User: The target is a DUF192 domain-containing protein from Chloroflexota.

Target sequence: MQVYNLTRRCVLIQQAQLAATFWQRFRGLMGVRTLPDGAGLILVGDKSIHTFFMRFPIDVVYVDEARVVIRTDHRMKPYRIGPFVQAAAYVLEMPAGTIARTGTLPGDRLEFREQPDN

Starting minibinder: SDENARAIAHAFGALLMVAKYAEEMGIPPEHAREIYEEFREKRKKYGPSQYSPEIARKVRDIERRLKRLMAR

In silico complex, binder last:
């Protein structure tokens, strides 16, 4: 799954994995050693995040049902519970620095795309 | 408010799941202390006057489990 920022005309996450079940969302990126540029995770149906047992900081983007960005958190540290964002329908996890590199801001419109052909 | 109650339920629900997972995995005490620090911060933000009976039970359960892990 690719996440594209329509407003900025750039890729936010090149290859996102979906976490749709309760346990997939809870596990998230726990124990993962690195998250390469362009990789990320979409937490489907979540309004918050935790970073327990993570090894590195991440950028976090909260997105509503219309796939509009409603909050961005830069460089969220491991072992934290994020804010509860009532309007969120998706929580996106990506490498630290991605938000700044893409210029992604609240109000930006996103599109979730099937992966491009190989 | 409903939003505040949901935030409280989320925070302590997540901490309880993390504490249980930490016990199952046998994490080192230093990681248990990091979890405990975030638990302490949430208890400062959300005090006992805001707890339902269910949340109060979870808070006690979290503390018991984390203290056990830190004592190893």
């Amino acid at each position: 799954m690719q996440v594209y920022n329509l407003t900025r005309r750039c890729v936010l996450i090149q290859q996102a994995q979906l976490a749709a079940t309760f346990w997939q969302r809870f596990r998230g990126l726990m124990g993962v050693r690195t998250l390469p540029d362009g990789a990320g995770l979409i937490l489907v149906g979540d309004k918050s995040i935790h970073t327990f047992f993570m090894r590195f900081p991440i950028d976090v983007v909260y997105v509503d049902e219309a796939r509009v960005v409603i909050r961005t958190d830069h460089r969220m540290k491991p072992y934290r519970i994020g804010p509860f964002v009532q309007a969120a329908a998706y929580v996106l996890e990506m490498p630290a620095g991605t938000i700044a590199r893409t210029g992604t801001l609240p109000g930006d419109r996103l599109e979730f795309r099937e992966q491009p052909d190989n | 408010s409903d939003e505040n109650a949901r935030a409280i339920a989320h925070a302590f629900g997540a901490l309880l799941m993390v504490a249980k997972y930490a016990e199952e995995m046998g994490i080192p005490p230093e990681h248990a202390r990091e979890i405990y620090e975030e638990f302490r911060e949430k208890r400062k933000k959300y005090g006992p006057s805001q707890y339902s009976p269910e949340i109060a039970r979870k808070v006690r359960d979290i503390e018991r489990r984390l203290k056990r892990l830190m004592a190893r």

Every structure and binding outcome discussed here is computed rather than measured.

What does Met17Leu, in the binder's first helix, do?

Expert: Met17 rests against the target's Phe22 and Phe26. With leucine there, the variant ranks about level with the start. Leu17 touches the same two rings, so either hydrophobic side chain seems to serve. The starting sequence remains the working design.

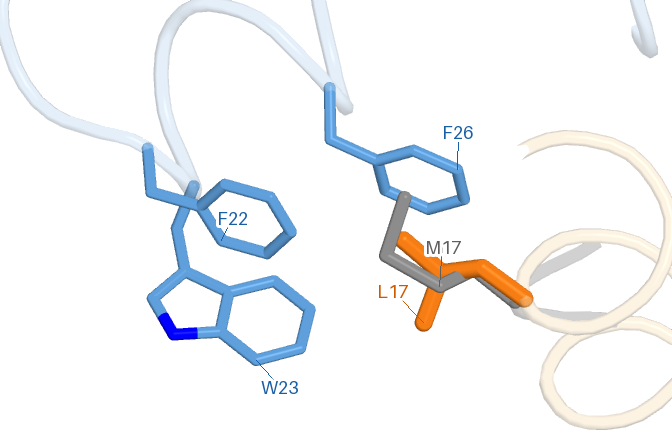
Met17Leu is shown with the old side chain in gray, the new one in orange, and target Phe22, Trp23 and Phe26 in blue. Here and below, any dashes link polar atoms that lie close in one sampled model; the text counts only contacts that most of the models share.

User: What about Ala7Met, earlier in that helix?

Expert: Ala7 lies against the target's Phe84. This variant comes out behind in the prediction and is set aside. Its placement on the target is too uncertain to describe new contacts, though methionine may need more room than Phe84 leaves.

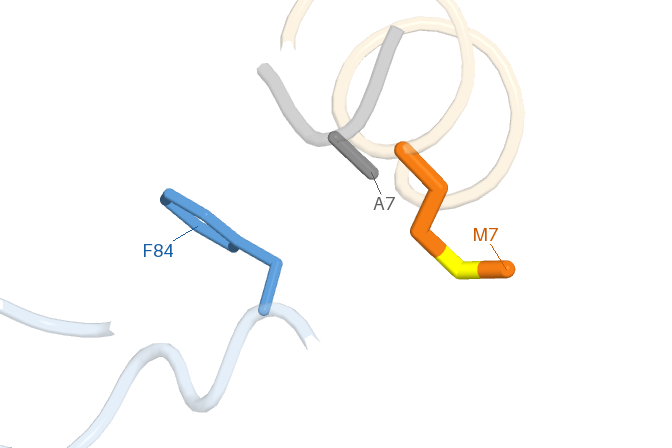
Ala7Met is shown beside target Phe84.

User: How does Glu38Trp fare in the second helix?

Expert: Glu38 touches the target's Phe52, Arg80 and Ile81, and hydrogen-bonds to the backbone of Ile81. Computed binding goes down sharply with tryptophan, so glutamate stays. No reliable arrangement of the complex emerges. Possibly the rigid double ring fits poorly where a flexible, negatively charged side chain sits beside an arginine.

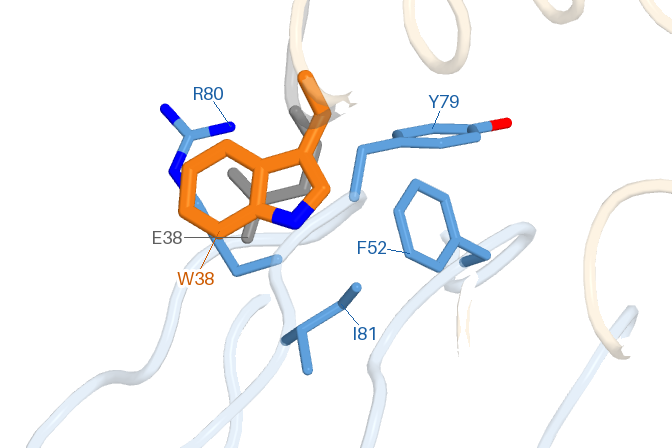
Glu38Trp appears with target Phe52, Tyr79, Arg80 and Ile81.

User: And Glu38Phe at the same position?

Expert: The glutamate being replaced has that same backbone hydrogen bond and its contacts with target Phe52, Arg80 and Ile81. The variant ranks far lower than the working design and is dropped. The prediction cannot place it with confidence, so any reason is tentative, but phenylalanine supplies neither a charge nor a side-chain group for that bond.

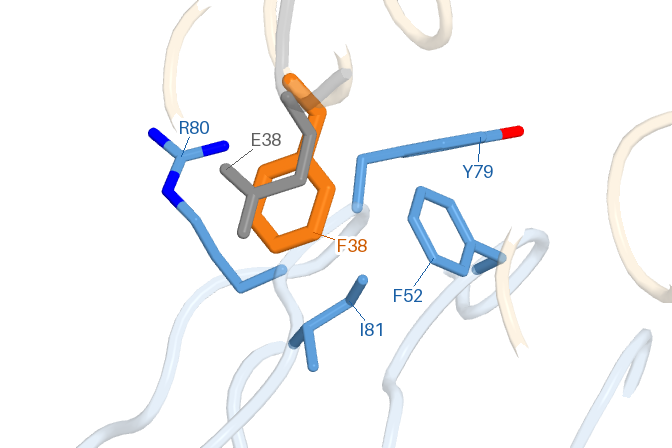
Glu38Phe is laid onto the earlier design's pose, beside target Phe52, Tyr79, Arg80 and Ile81.

User: What happens with Val18Phe?

Expert: Val18, in the first helix, meets the target's Phe26, Phe52 and Phe53. The replacement is predicted to diminish binding and is not kept. There is no trustworthy model of its contacts, but another large ring may crowd this aromatic cluster.

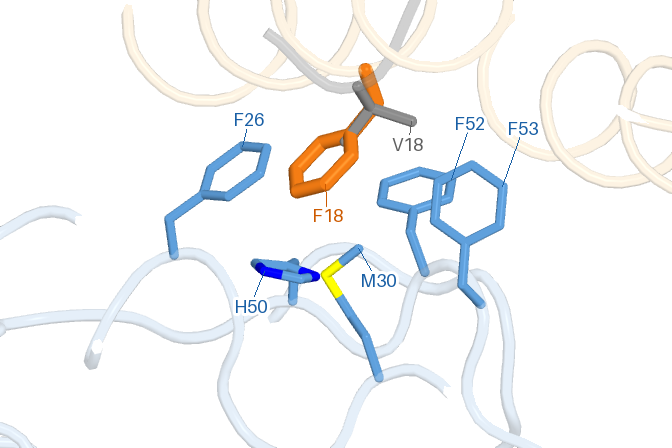
Val18Phe is drawn among target Phe26, Met30, His50, Phe52 and Phe53.

User: What does Glu34Leu do?

Expert: Glu34 sits in the second helix, against the target's Tyr79. This variant comes out far ahead in the prediction and becomes the working design. Leu34 touches the same tyrosine, so the gain involves no new partner. Leucine probably offers the ring a better nonpolar surface and avoids the cost of partly shielding a charge from water.

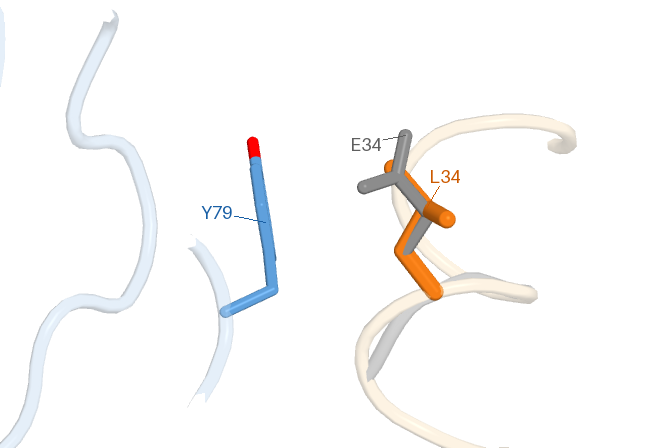
Glu34Leu is shown next to target Tyr79.

User: With Leu34 in place, how does Glu38Tyr do?

Expert: Glu38 still contacts target Phe52, Arg80 and Ile81, with its hydrogen bond to the Ile81 backbone. Tyrosine ranks far lower, and the working design keeps glutamate.

In the model, Tyr38 retains all those contacts, including the bond. Elsewhere, binder His10 and Ala14 gain contact with target Ile81, and His10 hydrogen-bonds to the backbone of target Gly82. Meanwhile, binder Leu15 loses target Phe52, and binder Lys42 loses target Ile81. These exchanges do not clearly explain the drop. All three aromatic replacements add bulk and remove a negative charge near target Arg80, and either change could matter.

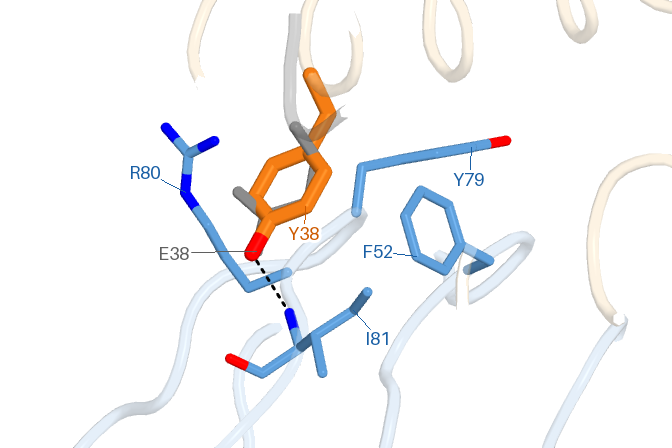
Glu38Tyr appears alongside target Phe52, Tyr79, Arg80 and Ile81.

User: What about Glu3Phe, near the binder's amino terminus?

Expert: Glu3, in the first helix, touches the target's Gln86. Computed binding hardly moves, so the replacement is not adopted. Phe3 keeps that contact and also reaches target Phe84, but extra packing at this end of the helix apparently adds little.

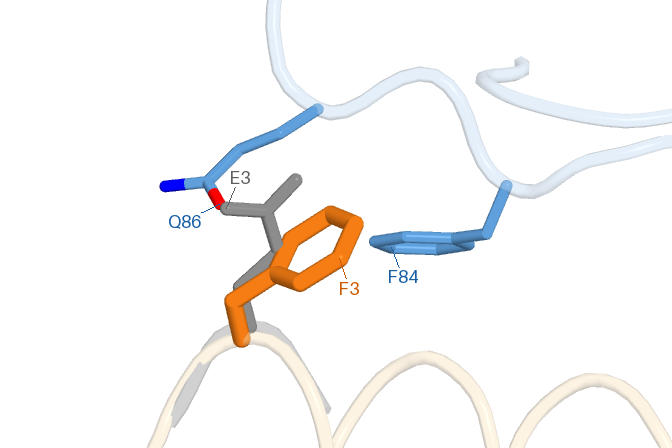
Glu3Phe is drawn with target Phe84 and Gln86.

User: How does Val18Ala compare?

Expert: Val18 is in contact with target Phe26, Phe52 and Phe53. Alanine is predicted to boost binding, and it joins Leu34 in the working design. Ala18 gives up Phe26 but holds the other two rings, while binder Ala11 gains contact with target Ile81. The smaller side chain may let the first helix settle more comfortably, which also fits the result for phenylalanine here. Alanine's greater tendency to form helices could contribute.

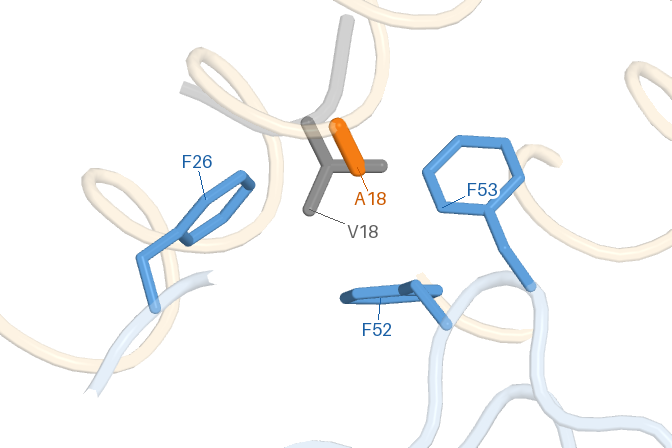
Val18Ala is shown among target Phe26, Phe52 and Phe53.

User: And Ala14Leu, one helical turn away?

Expert: Ala14 only grazes the target's Phe26, His50, Phe52 and Ile81. The variant ranks about the same as the working design, which keeps alanine. Leu14 makes fuller contact with Phe26, His50 and Ile81, but binder Ala11 parts from target Ile81. The gains and the loss may cancel.

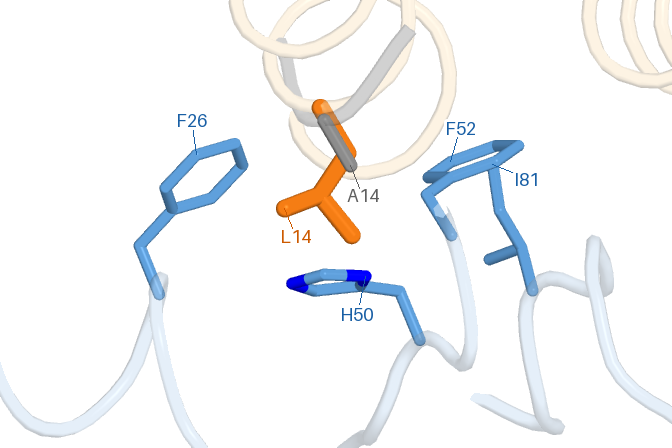
Ala14Leu appears with target Phe26, His50, Phe52 and Ile81.

User: What is the effect of Ala18Phe?

Expert: Ala18 nestles against target Phe52 and Phe53. Computed binding goes down steeply, so alanine stays. Phe18 touches both rings plus target Phe26, Met30 and His50. However, binder Ala11 loses target Ile81, and binder Met17 loses target Phe22 and Trp23. The large ring seems to gain its own contacts by disturbing those along the rest of the helix.

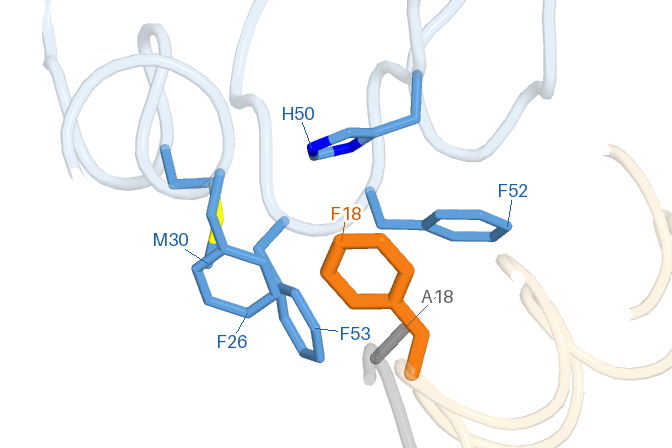
Ala18Phe is drawn beside target Phe26, Met30, His50, Phe52 and Phe53.

User: What does Ile27Glu do?

Expert: Ile27 lies in the loop between the binder's first two helices and touches the target's Phe53. The variant ranks higher, and Glu27 is carried forward in the working design. Glutamate touches the same ring, so the contacts do not explain the gain. Perhaps its carbon chain provides enough packing while its charged tip suits a loop exposed to water.

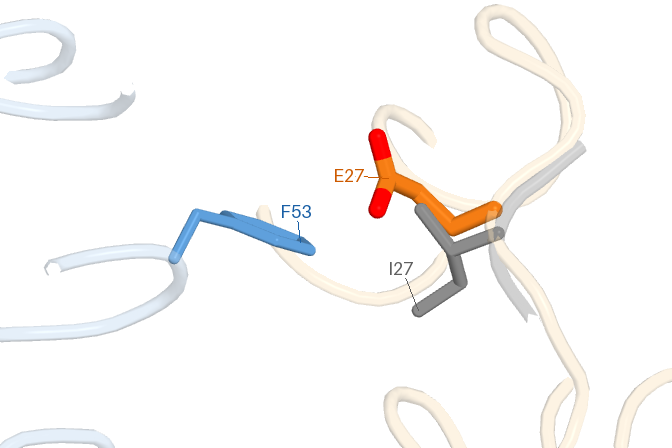
Ile27Glu is shown next to target Phe53.

User: How about Ala22Ile?

Expert: Ala22, in the first helix, also meets target Phe53. Isoleucine comes out behind in the prediction and is left out. Ile22 still touches the ring, but binder Glu27 no longer does, and the hydrogen bond from binder Arg6 to target Gln86 disappears. The branched side chain may displace the loop and shift the helix enough to affect its far end.

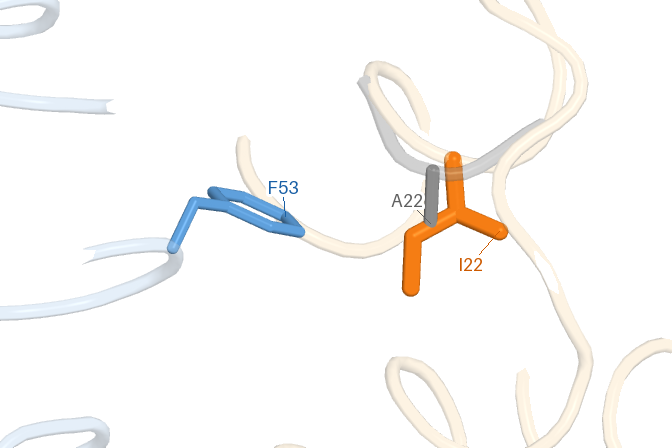
Ala22Ile appears beside target Phe53.

User: What happens with His31Ile?

Expert: His31, in the second helix, leans on the target's Tyr79. Predicted binding is essentially unchanged, and histidine is retained. Ile31 keeps Tyr79 and adds target Phe53, while binder Glu27 loses that ring. One binder residue may simply be taking over from another.

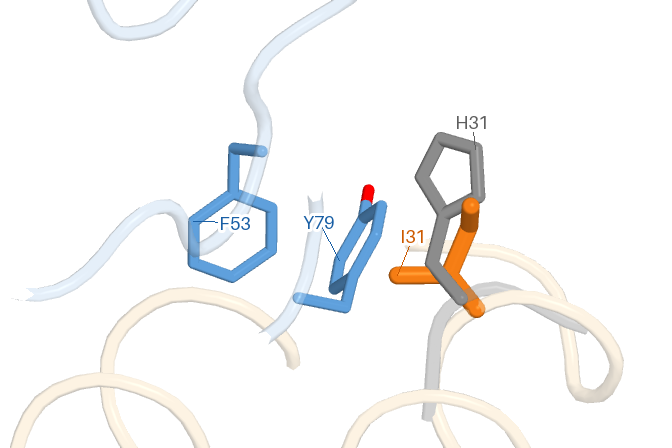
His31Ile is drawn with target Phe53 and Tyr79.

User: And Met17Gln?

Expert: In the current working design, Met17 touches target Phe22, Trp23 and Phe26. Glutamine comes out roughly even in the prediction, so methionine stays. Gln17 contacts only Phe26. Together with the leucine result, this suggests that the position is tolerant and that its contacts with Phe22 and Trp23 contribute little.

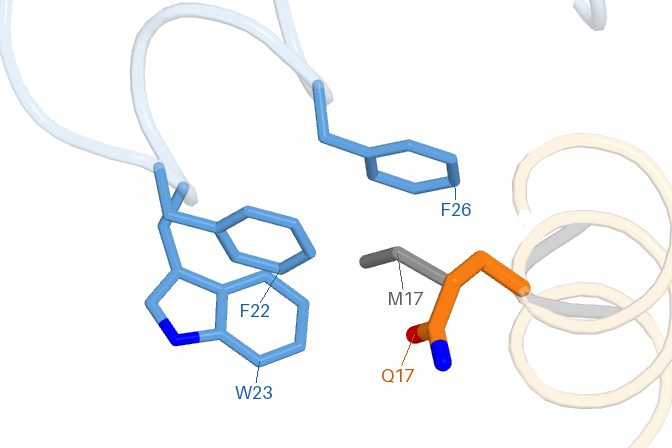
Met17Gln is shown alongside target Phe22, Trp23 and Phe26.

User: How does Glu38Phe fare in this working design?

Expert: Glu38 continues to touch target Phe52, Arg80 and Ile81 and to hydrogen-bond to the Ile81 backbone. The replacement is again predicted to diminish binding greatly, and it is not kept. The modelled complex is too uncertain to read contacts from. The preference for glutamate over a ring appears to persist despite the changes elsewhere.

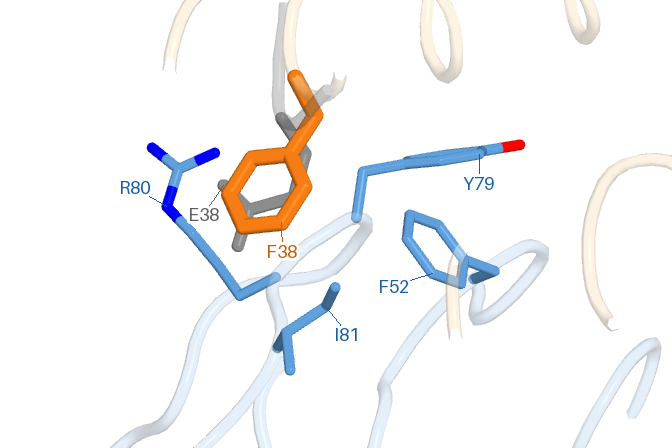
Glu38Phe appears among target Phe52, Tyr79, Arg80 and Ile81.

User: Which design ranks highest overall?

Expert: It is the one carrying Val18Ala/Ile27Glu/Glu34Leu. It ranks far higher than the start, and its interface is predicted with confidence.

Final sequence: SDENARAIAHAFGALLMAAKYAEEMGEPPEHARLIYEEFREKRKKYGPSQYSPEIARKVRDIERRLKRLMAR

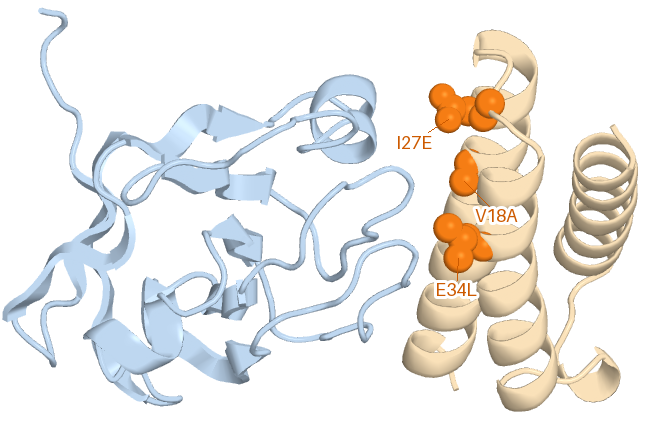
The whole final complex is shown with the target in pale blue, the binder in pale orange, and the Val18Ala/Ile27Glu/Glu34Leu side chains as orange spheres.

User: What does this target want from a binder?

Expert: The predictions favor two helices covering a largely hydrophobic surface built around the target's loop residues Phe52, Phe53, Tyr79, Ile81 and Phe84. On the binder's second helix, the strongest preferences are for glutamate at position 38, beside target Arg80 and bonded to the Ile81 backbone, and for nonpolar leucine over glutamate at 34, against target Tyr79. On the first helix, small side chains are favored, with alanine ranking above the larger residues tried at 7, 18 and 22. In the connecting loop, glutamate is preferred to isoleucine at 27.

Binder Leu15, Tyr21 and Ile35 add hydrophobic packing, while binder Arg6 and His10 hydrogen-bond to target Gln86 and Ser48, respectively, although no variant tests these five directly. Binder positions 3, 14, 17 and 31 accept the replacements tried with no clear change in computed binding.

The predictions argue against aromatic rings at 18 or 38 and against added bulk at 7 or 22. Touching more of the target is not enough to rank higher, and the favored side chains are those that suit their own site while leaving their neighbors' contacts intact.